Researcher: The target is a lipid/polyisoprenoid-binding YceI-like domain-containing protein from Oceanospirillaceae, and the binder is a 64-residue minibinder.

Target: MKNLLLSASMTLMVMPGISYADSYRIDSESGNSFISFKLREDGHRWVVGRFNQFEGDLQWDATQPENTELNIAIDSTTADTNSQKRDKTLRGKNVFDSSNFPHISFTTSDYQMINDESGRISGTVTLHGVSKDVSFPVQQTGIGFTSNGHPLLDFQGMTVLHLRDFGIRYQAGNASDEIMLEMNLEGVWQSS

Starting binder: DIETDLISLAWLFIQQGGDLNDEEDLKKLLEYYKEFTKNLKEEFEKIKGNKEKVKKILKRYFDF

The two are predicted to dock like this:
Amino acid sequence: MKNLLLSASMTLMVMPGISYADSYRIDSESGNSFISFKLREDGHRWVVGRFNQFEGDLQWDATQPENTELNIAIDSTTADTNSQKRDKTLRGKNVFDSSNFPHISFTTSDYQMINDESGRISGTVTLHGVSKDVSFPVQQTGIGFTSNGHPLLDFQGMTVLHLRDFGIRYQAGNASDEIMLEMNLEGVWQSS
Amino acid sequence: DIETDLISLAWLFIQQGGDLNDEEDLKKLLEYYKEFTKNLKEEFEKIKGNKEKVKKILKRYFDF
């Protein structure tokens, strides 16, 4: 049961009339979560990168999906495109402006379940000091356990952002305005 | 936007082993897309006559 981990332990502990949300921690230090991106350079080249440092929290209870909250904070200074020159440009004033806006963030406003393993998450992305409402699909991809038997929840999501909406002009000429943000995340259940 | 939603769903589909060249997989993606958006009914009718347009959009982002 792909959803067993999200629903069983906390639901079974609540009797009756009390509901609990499962809390999961996401961070880059585990080595099992990845936030990557793709953007066009010069109108034709795909540039693939990642953010090396980020953290987040997930509230998830399959019996109460409307209470789902995902919050992510990305350290924009850690953008890594396998080019120190490009990474410096991305951190600069005309793109992430990391000295003034060290974090790219997402906070949840709503979640609409589509099936037991997927849904539409809506919320606010803040990038370059500008906040915009977004929504995108997310998919649970697996469950697991720590060595101590605590649940792990794996999930994926992707959204496309238009840099102009955030006051960003990455390149002139034929450059693309779009950045694809790809998330492959593992939440580690938090005892509370 | 409609195009962004399609791209995001296609990405998820590909991660799960979906094949955008397979007509049954493409049909499943479009049915899921209908569930994902309220305006899909009108867009779905247009898409039936415009599968090549959908593939053209997705080929800008994915290799298939």
């Amino acid at each position: 049961m792909k959803n067993l981990l999200l629903s069983a332990s906390m639901t079974l502990m609540v009797m009756p009339g009390i509901s609990y949300a499962d809390s999961y921690r996401i961070d880059s230090e585990s080595g099992n979560s990845f936030i990557s991106f793709k953007l066009r350079e010069d109108g034709h080249r795909w540039v693939v990168g990642r953010f090396n440092q980020f953290e987040g929290d997930l509230q998830w209870d399959a019996t109460q999906p409307e209470n789902t909250e995902l919050n992510i904070a990305i350290d924009s200074t850690t953008a890594d495109t396998n080019s120190q020159k490009r990474d410096k440009t991305l951190r600069g004033k005309n793109v992430f402006d990391s000295s003034n806006f060290p974090h790219i963030s997402f906070t949840t406003s709503d979640y609409q379940m589509i099936n037991d393993e997927s849904g539409r998450i809506s919320g606010t992305v803040t990038l370059h000091g500008v906040s915009k409402d977004v929504s995108f699909p997310v998919q649970q991809t697996g469950i697991g356990f720590t060595s101590n038997g605590h649940p792990l929840l794996d999930f994926q999501g992707m959204t496309v952002l238009h840099l102009r909406d955030f006051g960003i002009r990455y390149q002139a000429g034929n450059a693309s305005d779009e950045i694809m943000l790809e998330m492959n995340l593992e939440g580690v259940w938090q005892s509370s | 936007d409609i195009e962004t939603d399609l791209i995001s769903l296609a990405w998820l589909f590909i991660q799960q082993g979906g094949d955008l060249n397979d007509e049954e997989d493409l049909k499943k993606l479009l049915e899921y897309y209908k569930e994902f958006t309220k305006n899909l009914k009108e867009e779905f009718e247009k898409i039936k006559g415009n599968k090549e347009k959908v593939k053209k959009i997705l080929k800008r982002y994915f290799d298939f």

Where do they meet?

Modeller: On the target's strands, where nonpolar Ile114, Pro137, Met158 and Val160 lie among charged Arg40, Arg120 and Glu178. All structures and binding changes here are computed predictions, not observations. Each trial is compared with the best design so far, the reference.

Researcher: Would p.Arg60Lys, in the binder's fourth helix, bind less well than the starting design?

Modeller: No, it is predicted to bind about as well. Either residue hydrogen-bonds to target Arg40 through its backbone, which probably makes the swap easy. The reference stays.

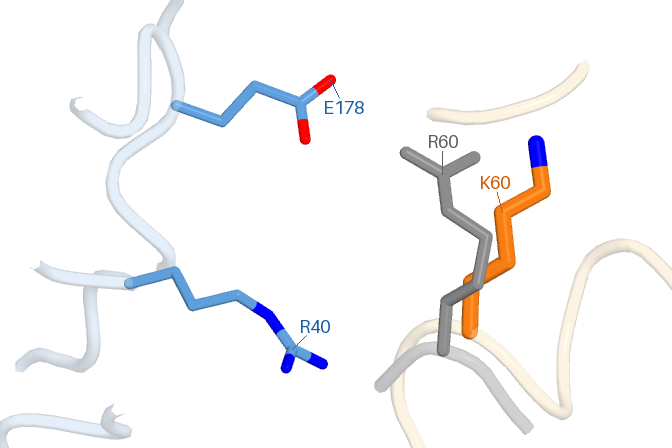
The p.Arg60Lys change near target Arg40 and Glu178, with the old side chain gray, the new orange and target residues blue. Throughout, dashed lines are the polar contacts of just the one model drawn; the description keeps to bonds found in a majority of the models.

Researcher: Rank p.Arg60Lys plus p.Tyr61Glu against the reference.

Modeller: The reference is predicted to bind more strongly, and the variant has no reliable pose. Binder Tyr61 lies against target Trp46, Glu178 and Met180, hydrogen-bonding to Glu178. Since Lys60 alone is tolerated, Glu61 is the likely cause: it removes the ring and brings like charges together.

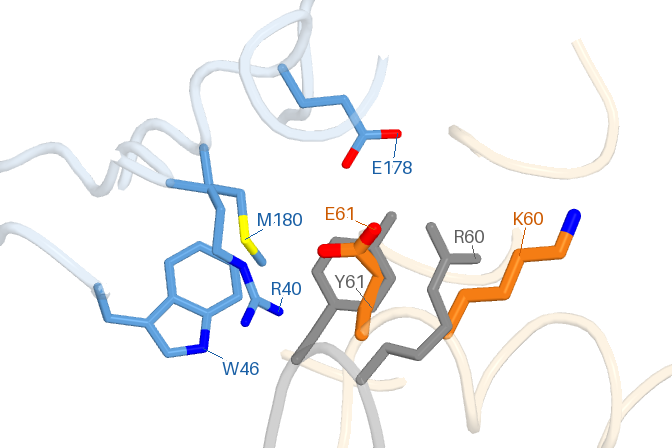
The p.Tyr61Glu and p.Arg60Lys changes with target Arg40, Trp46, Glu178 and Met180.

Researcher: Would p.Asp1Glu with p.Tyr32Leu be worth keeping?

Modeller: No, predicted binding declines sharply. Binder Asp1 hydrogen-bonds to target His162, while Tyr32, in the second helix, rests on target Ile114 and hydrogen-bonds to Ser118. Leucine lacks that hydroxyl, but the variant's placement is uncertain and neither change is isolated.

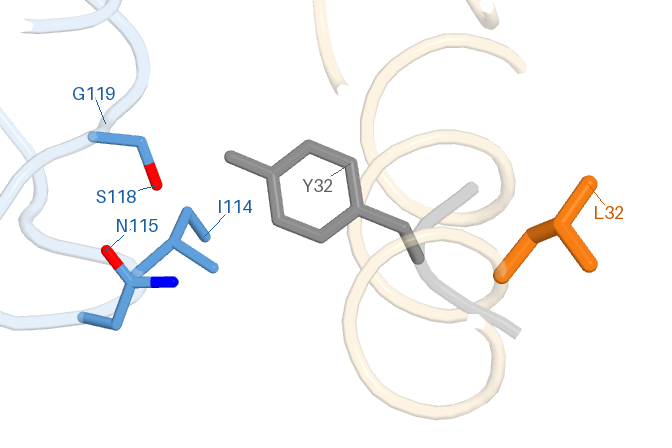
The p.Tyr32Leu change beside target Ile114, Asn115, Ser118 and Gly119.

Researcher: Would one anticipate weaker binding from p.Leu12Asn, in the first helix?

Modeller: No, comparable binding is anticipated. Leucine covers target Pro137, Gln139 and Gln156; asparagine keeps only Gln156 but hydrogen-bonds to it. Those bonds may offset the lost packing. Leu12 stays.

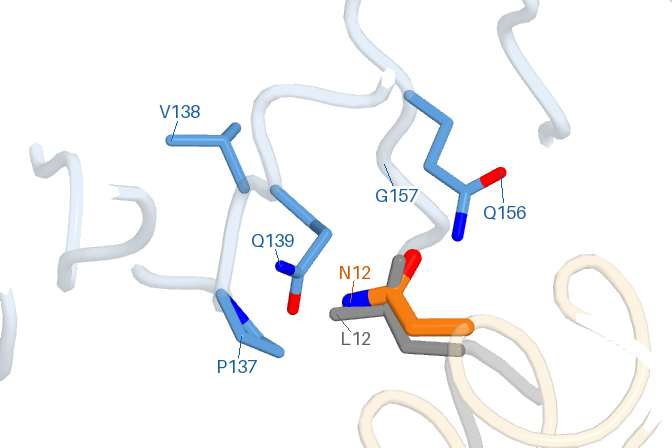
The p.Leu12Asn change with target Pro137, Gln139, Gln156 and neighbours.

Researcher: What consequence does p.Asp5Tyr with p.Ile7Arg have?

Modeller: Predicted binding becomes much weaker, with no dependable pose. Binder Asp5 forms a salt bridge with target Arg120, and Ile7 touches target Val160. Removing the acid or putting a long, charged side chain on a nonpolar patch could each be responsible.

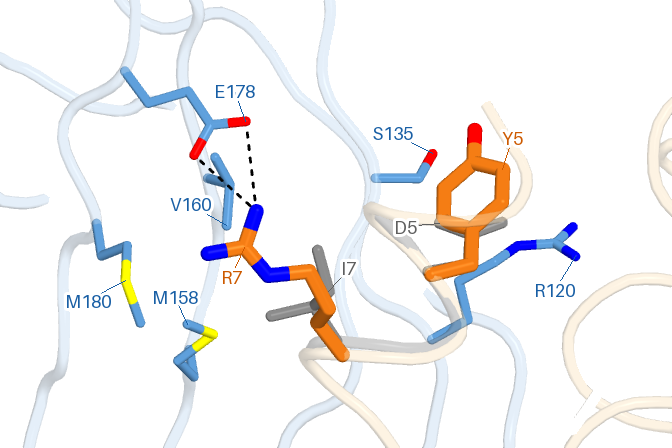
The p.Ile7Arg and p.Asp5Tyr changes near target Arg120, Met158 and Val160.

Researcher: Would p.Phe44Tyr, in the third helix, bind less well?

Modeller: No, it is predicted to bind better and becomes the reference. Neither ring makes lasting contact with the target, so the contacts do not explain the gain.

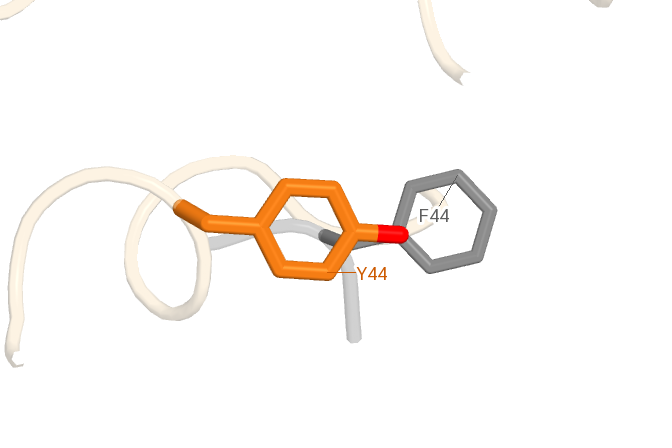
The p.Phe44Tyr change, with the old binder laid onto the new pose and no target residue close enough to draw.

Researcher: Which binds more strongly, p.Tyr61Phe or this reference?

Modeller: Neither; they look equivalent in the predictions. Phenylalanine gives up the hydrogen bond to target Glu178 but lies against Trp46, Val160, Glu178 and Met180, and binder Arg60 gains a salt bridge to Glu178. The hydroxyl seems dispensable, though Tyr61 stays.

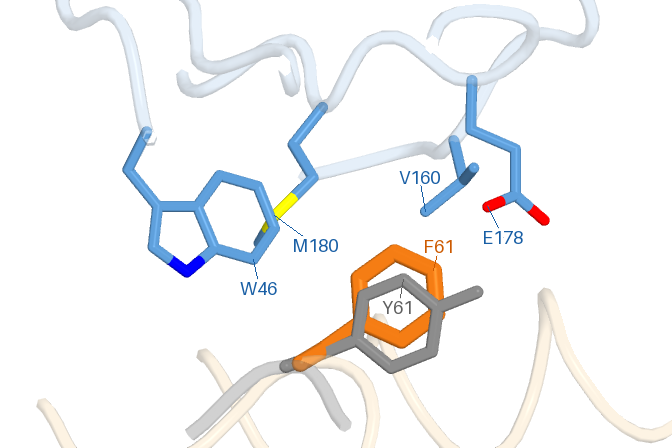
The p.Tyr61Phe change among target Trp46, Val160, Glu178 and Met180.

Researcher: If p.Ile7Ala were adopted, would it be worth keeping?

Modeller: Yes, predicted binding improves, and it carries forward. Isoleucine sits on target Met158 and Val160, which alanine only grazes. However, binder Ser8 now reaches Met158, Tyr61 reaches Val160, and Arg60 pairs with Glu178. A smaller side chain may let these others settle closer.

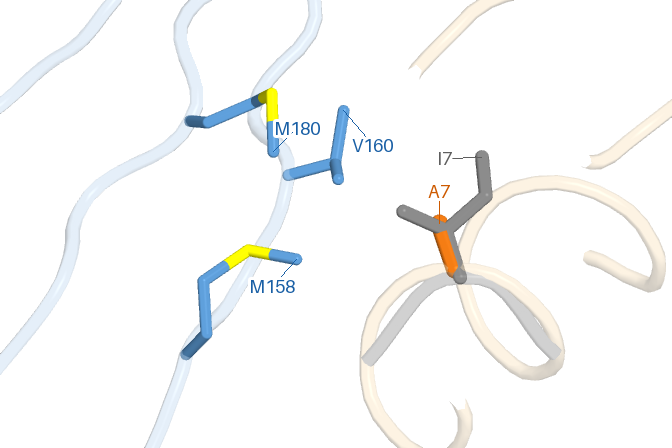
The p.Ile7Ala change beside target Met158, Val160 and Met180.

Researcher: Would one expect p.Ser8Val with p.Gln16Tyr to bind less well?

Modeller: Yes, far weaker binding is expected. Binder Ser8 hydrogen-bonds to the backbone of target Met158; valine instead just lies against Pro137, Met158 and Thr159. Tyr16 loses glutamine's hydrogen bond to target Gln139 and hardly makes contact. Binder Asp1 also loses His162, and Leu12 loses Pro137. Added bulk may displace the helix, but either change could be responsible.

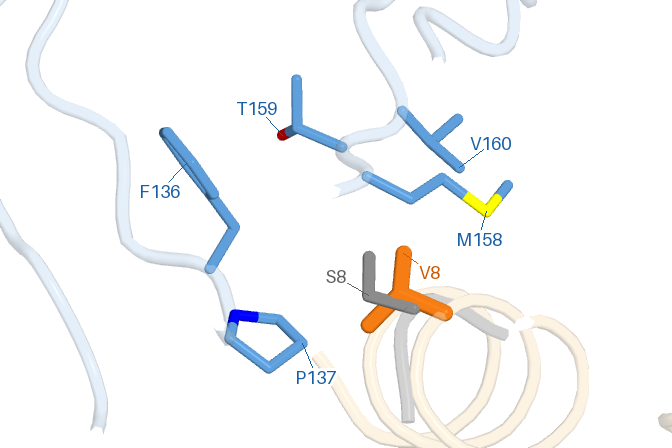
The p.Ser8Val change near target Pro137, Met158 and Thr159.

Researcher: What do p.Leu9His and p.Phe36Ser together do to binding?

Modeller: Predicted binding becomes stronger, and both enter the reference. Histidine keeps leucine's contact with target Pro137 and adds a hydrogen bond to target Arg120. Serine gives up phenylalanine's packing on Arg120, Phe136 and Pro137, keeps Ile114 and the backbone bond to Arg120, and adds a side-chain bond to that arginine. Binder Asp5 regains its salt bridge there too. Arg120 seems to prefer polar partners, though the credit belongs to the pair.

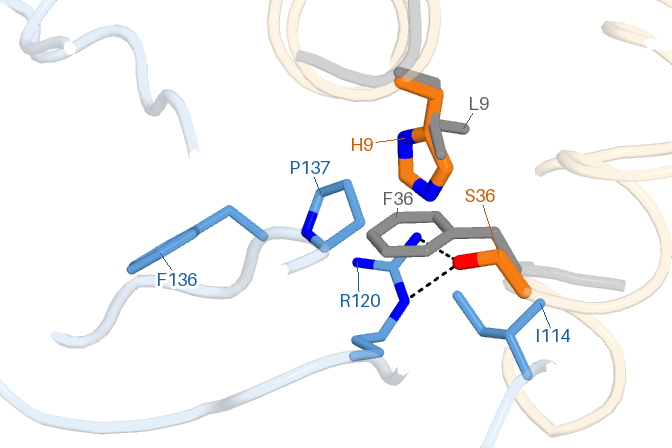
The p.Phe36Ser and p.Leu9His changes with target Ile114, Arg120, Phe136 and Pro137.

Researcher: Would p.Tyr61Val bind less well than the reference?

Modeller: Yes, less well by prediction, so Tyr61 remains. Valine loses tyrosine's contacts with target Val160 and Glu178 and only brushes Trp46, although binder Asp63 gains a salt bridge to target Arg40. Alongside the phenylalanine and glutamate results, this suggests the position needs an aromatic ring's reach.

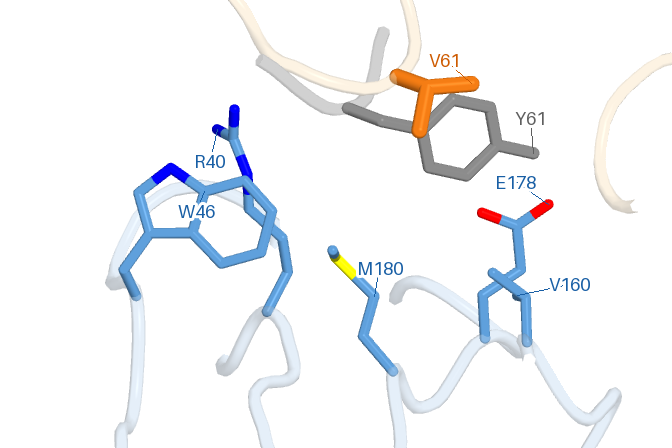
The p.Tyr61Val change with target Arg40, Trp46, Val160, Glu178 and Met180.

Researcher: Rank p.His9Ala plus p.Ser36Phe against the reference.

Modeller: The reference is predicted to be stronger. Phe36 recovers its broad packing, but Ala9 scarcely reaches target Pro137. The side-chain hydrogen bonds to target Arg120 vanish, as does binder Asp5's salt bridge. This again suggests that the polar network matters, without separating the two positions.

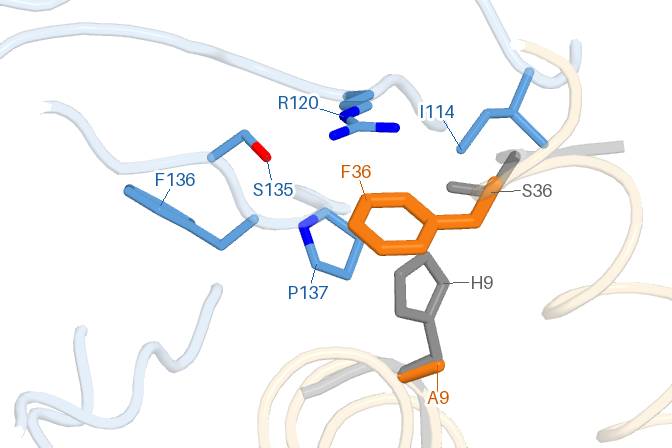
The p.Ser36Phe and p.His9Ala changes near target Ile114, Arg120, Phe136 and Pro137.

Researcher: Would p.Ser8Ala be worth adopting?

Modeller: Not especially; predicted binding barely changes. Alanine loses the hydrogen bond to target Met158's backbone but nestles against Pro137 and Met158. Small size may matter more than the hydroxyl. Ser8 stays.

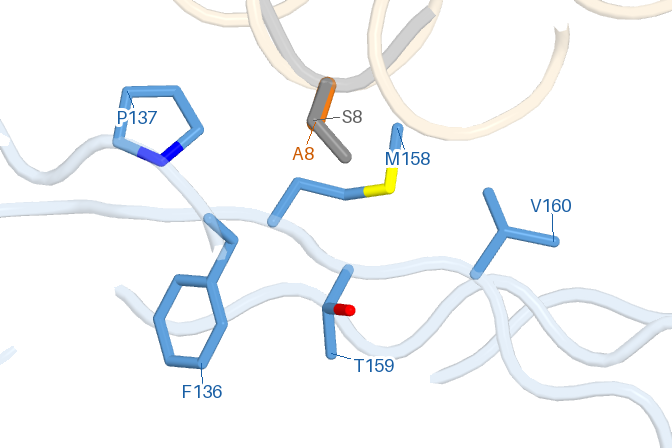
The p.Ser8Ala change beside target Pro137, Met158 and neighbours.

Researcher: Would one anticipate weaker binding with p.Glu35Asp, in the second helix?

Modeller: No, similar binding is anticipated, and the reference stands. Glutamate leans on target Ile114, while the shorter aspartate hardly reaches it, so that contact probably contributes little.

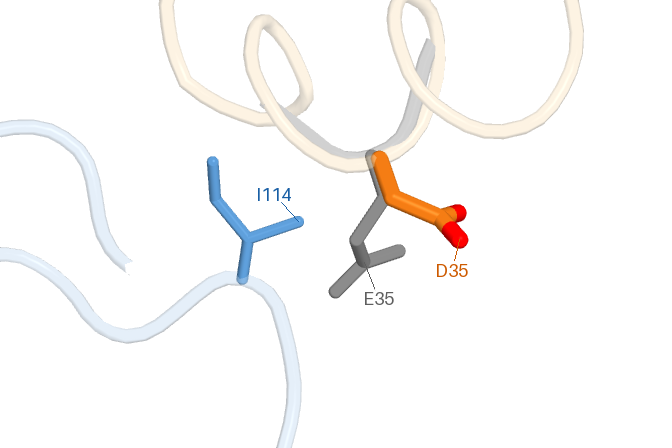
The p.Glu35Asp change next to target Ile114.

Researcher: What consequence does p.Asp1Gly have?

Modeller: Essentially none in the predictions, so Asp1 stays. Glycine drops the hydrogen bond to target His162, which may be worth little at a chain end. That makes p.Tyr32Leu the stronger suspect in its earlier pairing, without proving it.

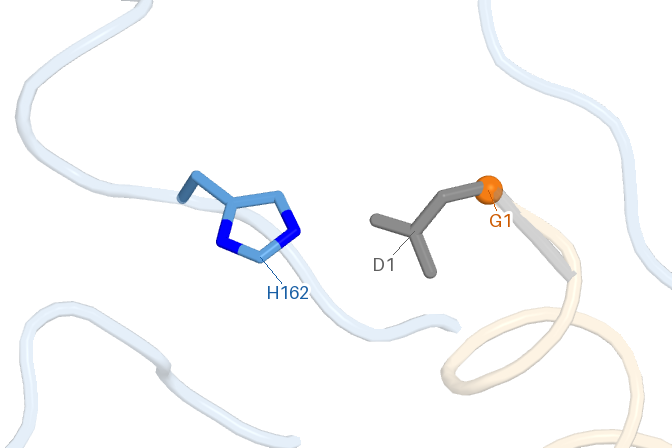
The p.Asp1Gly change near target His162.

Researcher: Would p.Tyr33Glu, in the second helix, bind less well?

Modeller: Yes, it is predicted to be weaker. Tyrosine only skims target Arg120, and glutamate makes no lasting contact. Binder Gln16, Tyr32 and Glu35 lose packing on target Gln139, Ser118 and Ile114, respectively, although binder Asp63 gains bonds to Arg40 and Trp46. The ring may help hold the binder's helices in position.

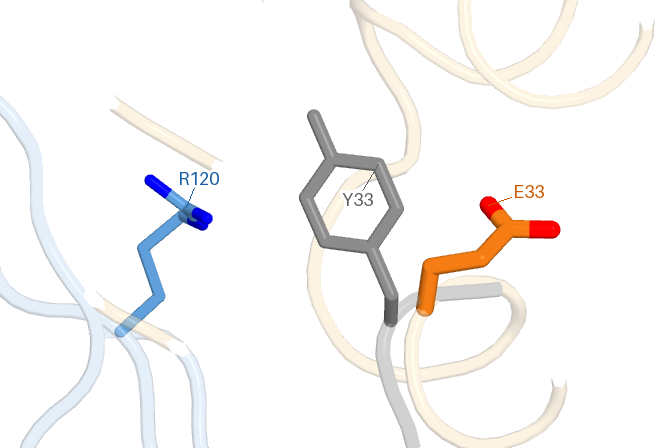
The p.Tyr33Glu change near target Arg120.

Researcher: Which design is best overall?

Modeller: The one carrying p.Ile7Ala, p.Leu9His, p.Phe36Ser and p.Phe44Tyr. It is predicted to bind far better than the start, with a confidently modelled interface.

Final binder: DIETDLASHAWLFIQQGGDLNDEEDLKKLLEYYKESTKNLKEEYEKIKGNKEKVKKILKRYFDF

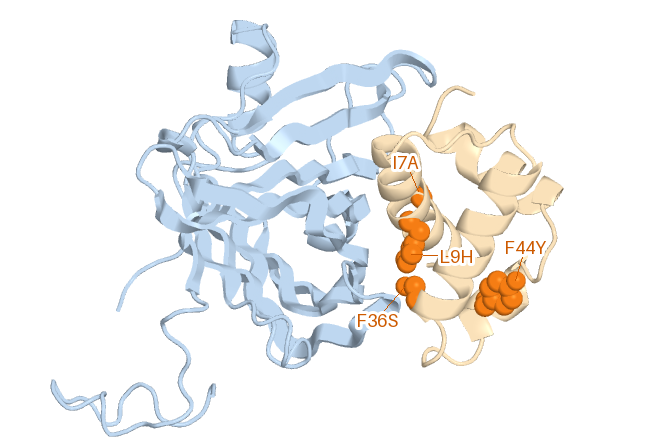
The whole final complex, target pale blue and binder pale orange, with side chains that differ from the start as orange spheres.

Researcher: What does this target want from a binder?

Modeller: The predictions favor polar partners around target Arg120, supplied together by binder Asp5, His9 and Ser36. They favor small residues at binder positions 7 and 8, facing target Met158, and an aromatic ring at 61, by target Val160 and Glu178. Binder Tyr32 appears useful against target Ile114 and Ser118, and tyrosines at 33 and 44 seem to help indirectly. Binder Trp11 lies across target Gln156 to Met158 and hydrogen-bonds to Glu182, but its importance is untested.

Binder positions 1, 12, 35 and 60 each tolerate a substitution. The predictions argue against glutamate or valine at 61, glutamate at 33, and paired changes that strip Arg120 of polar partners or add bulk along the first helix.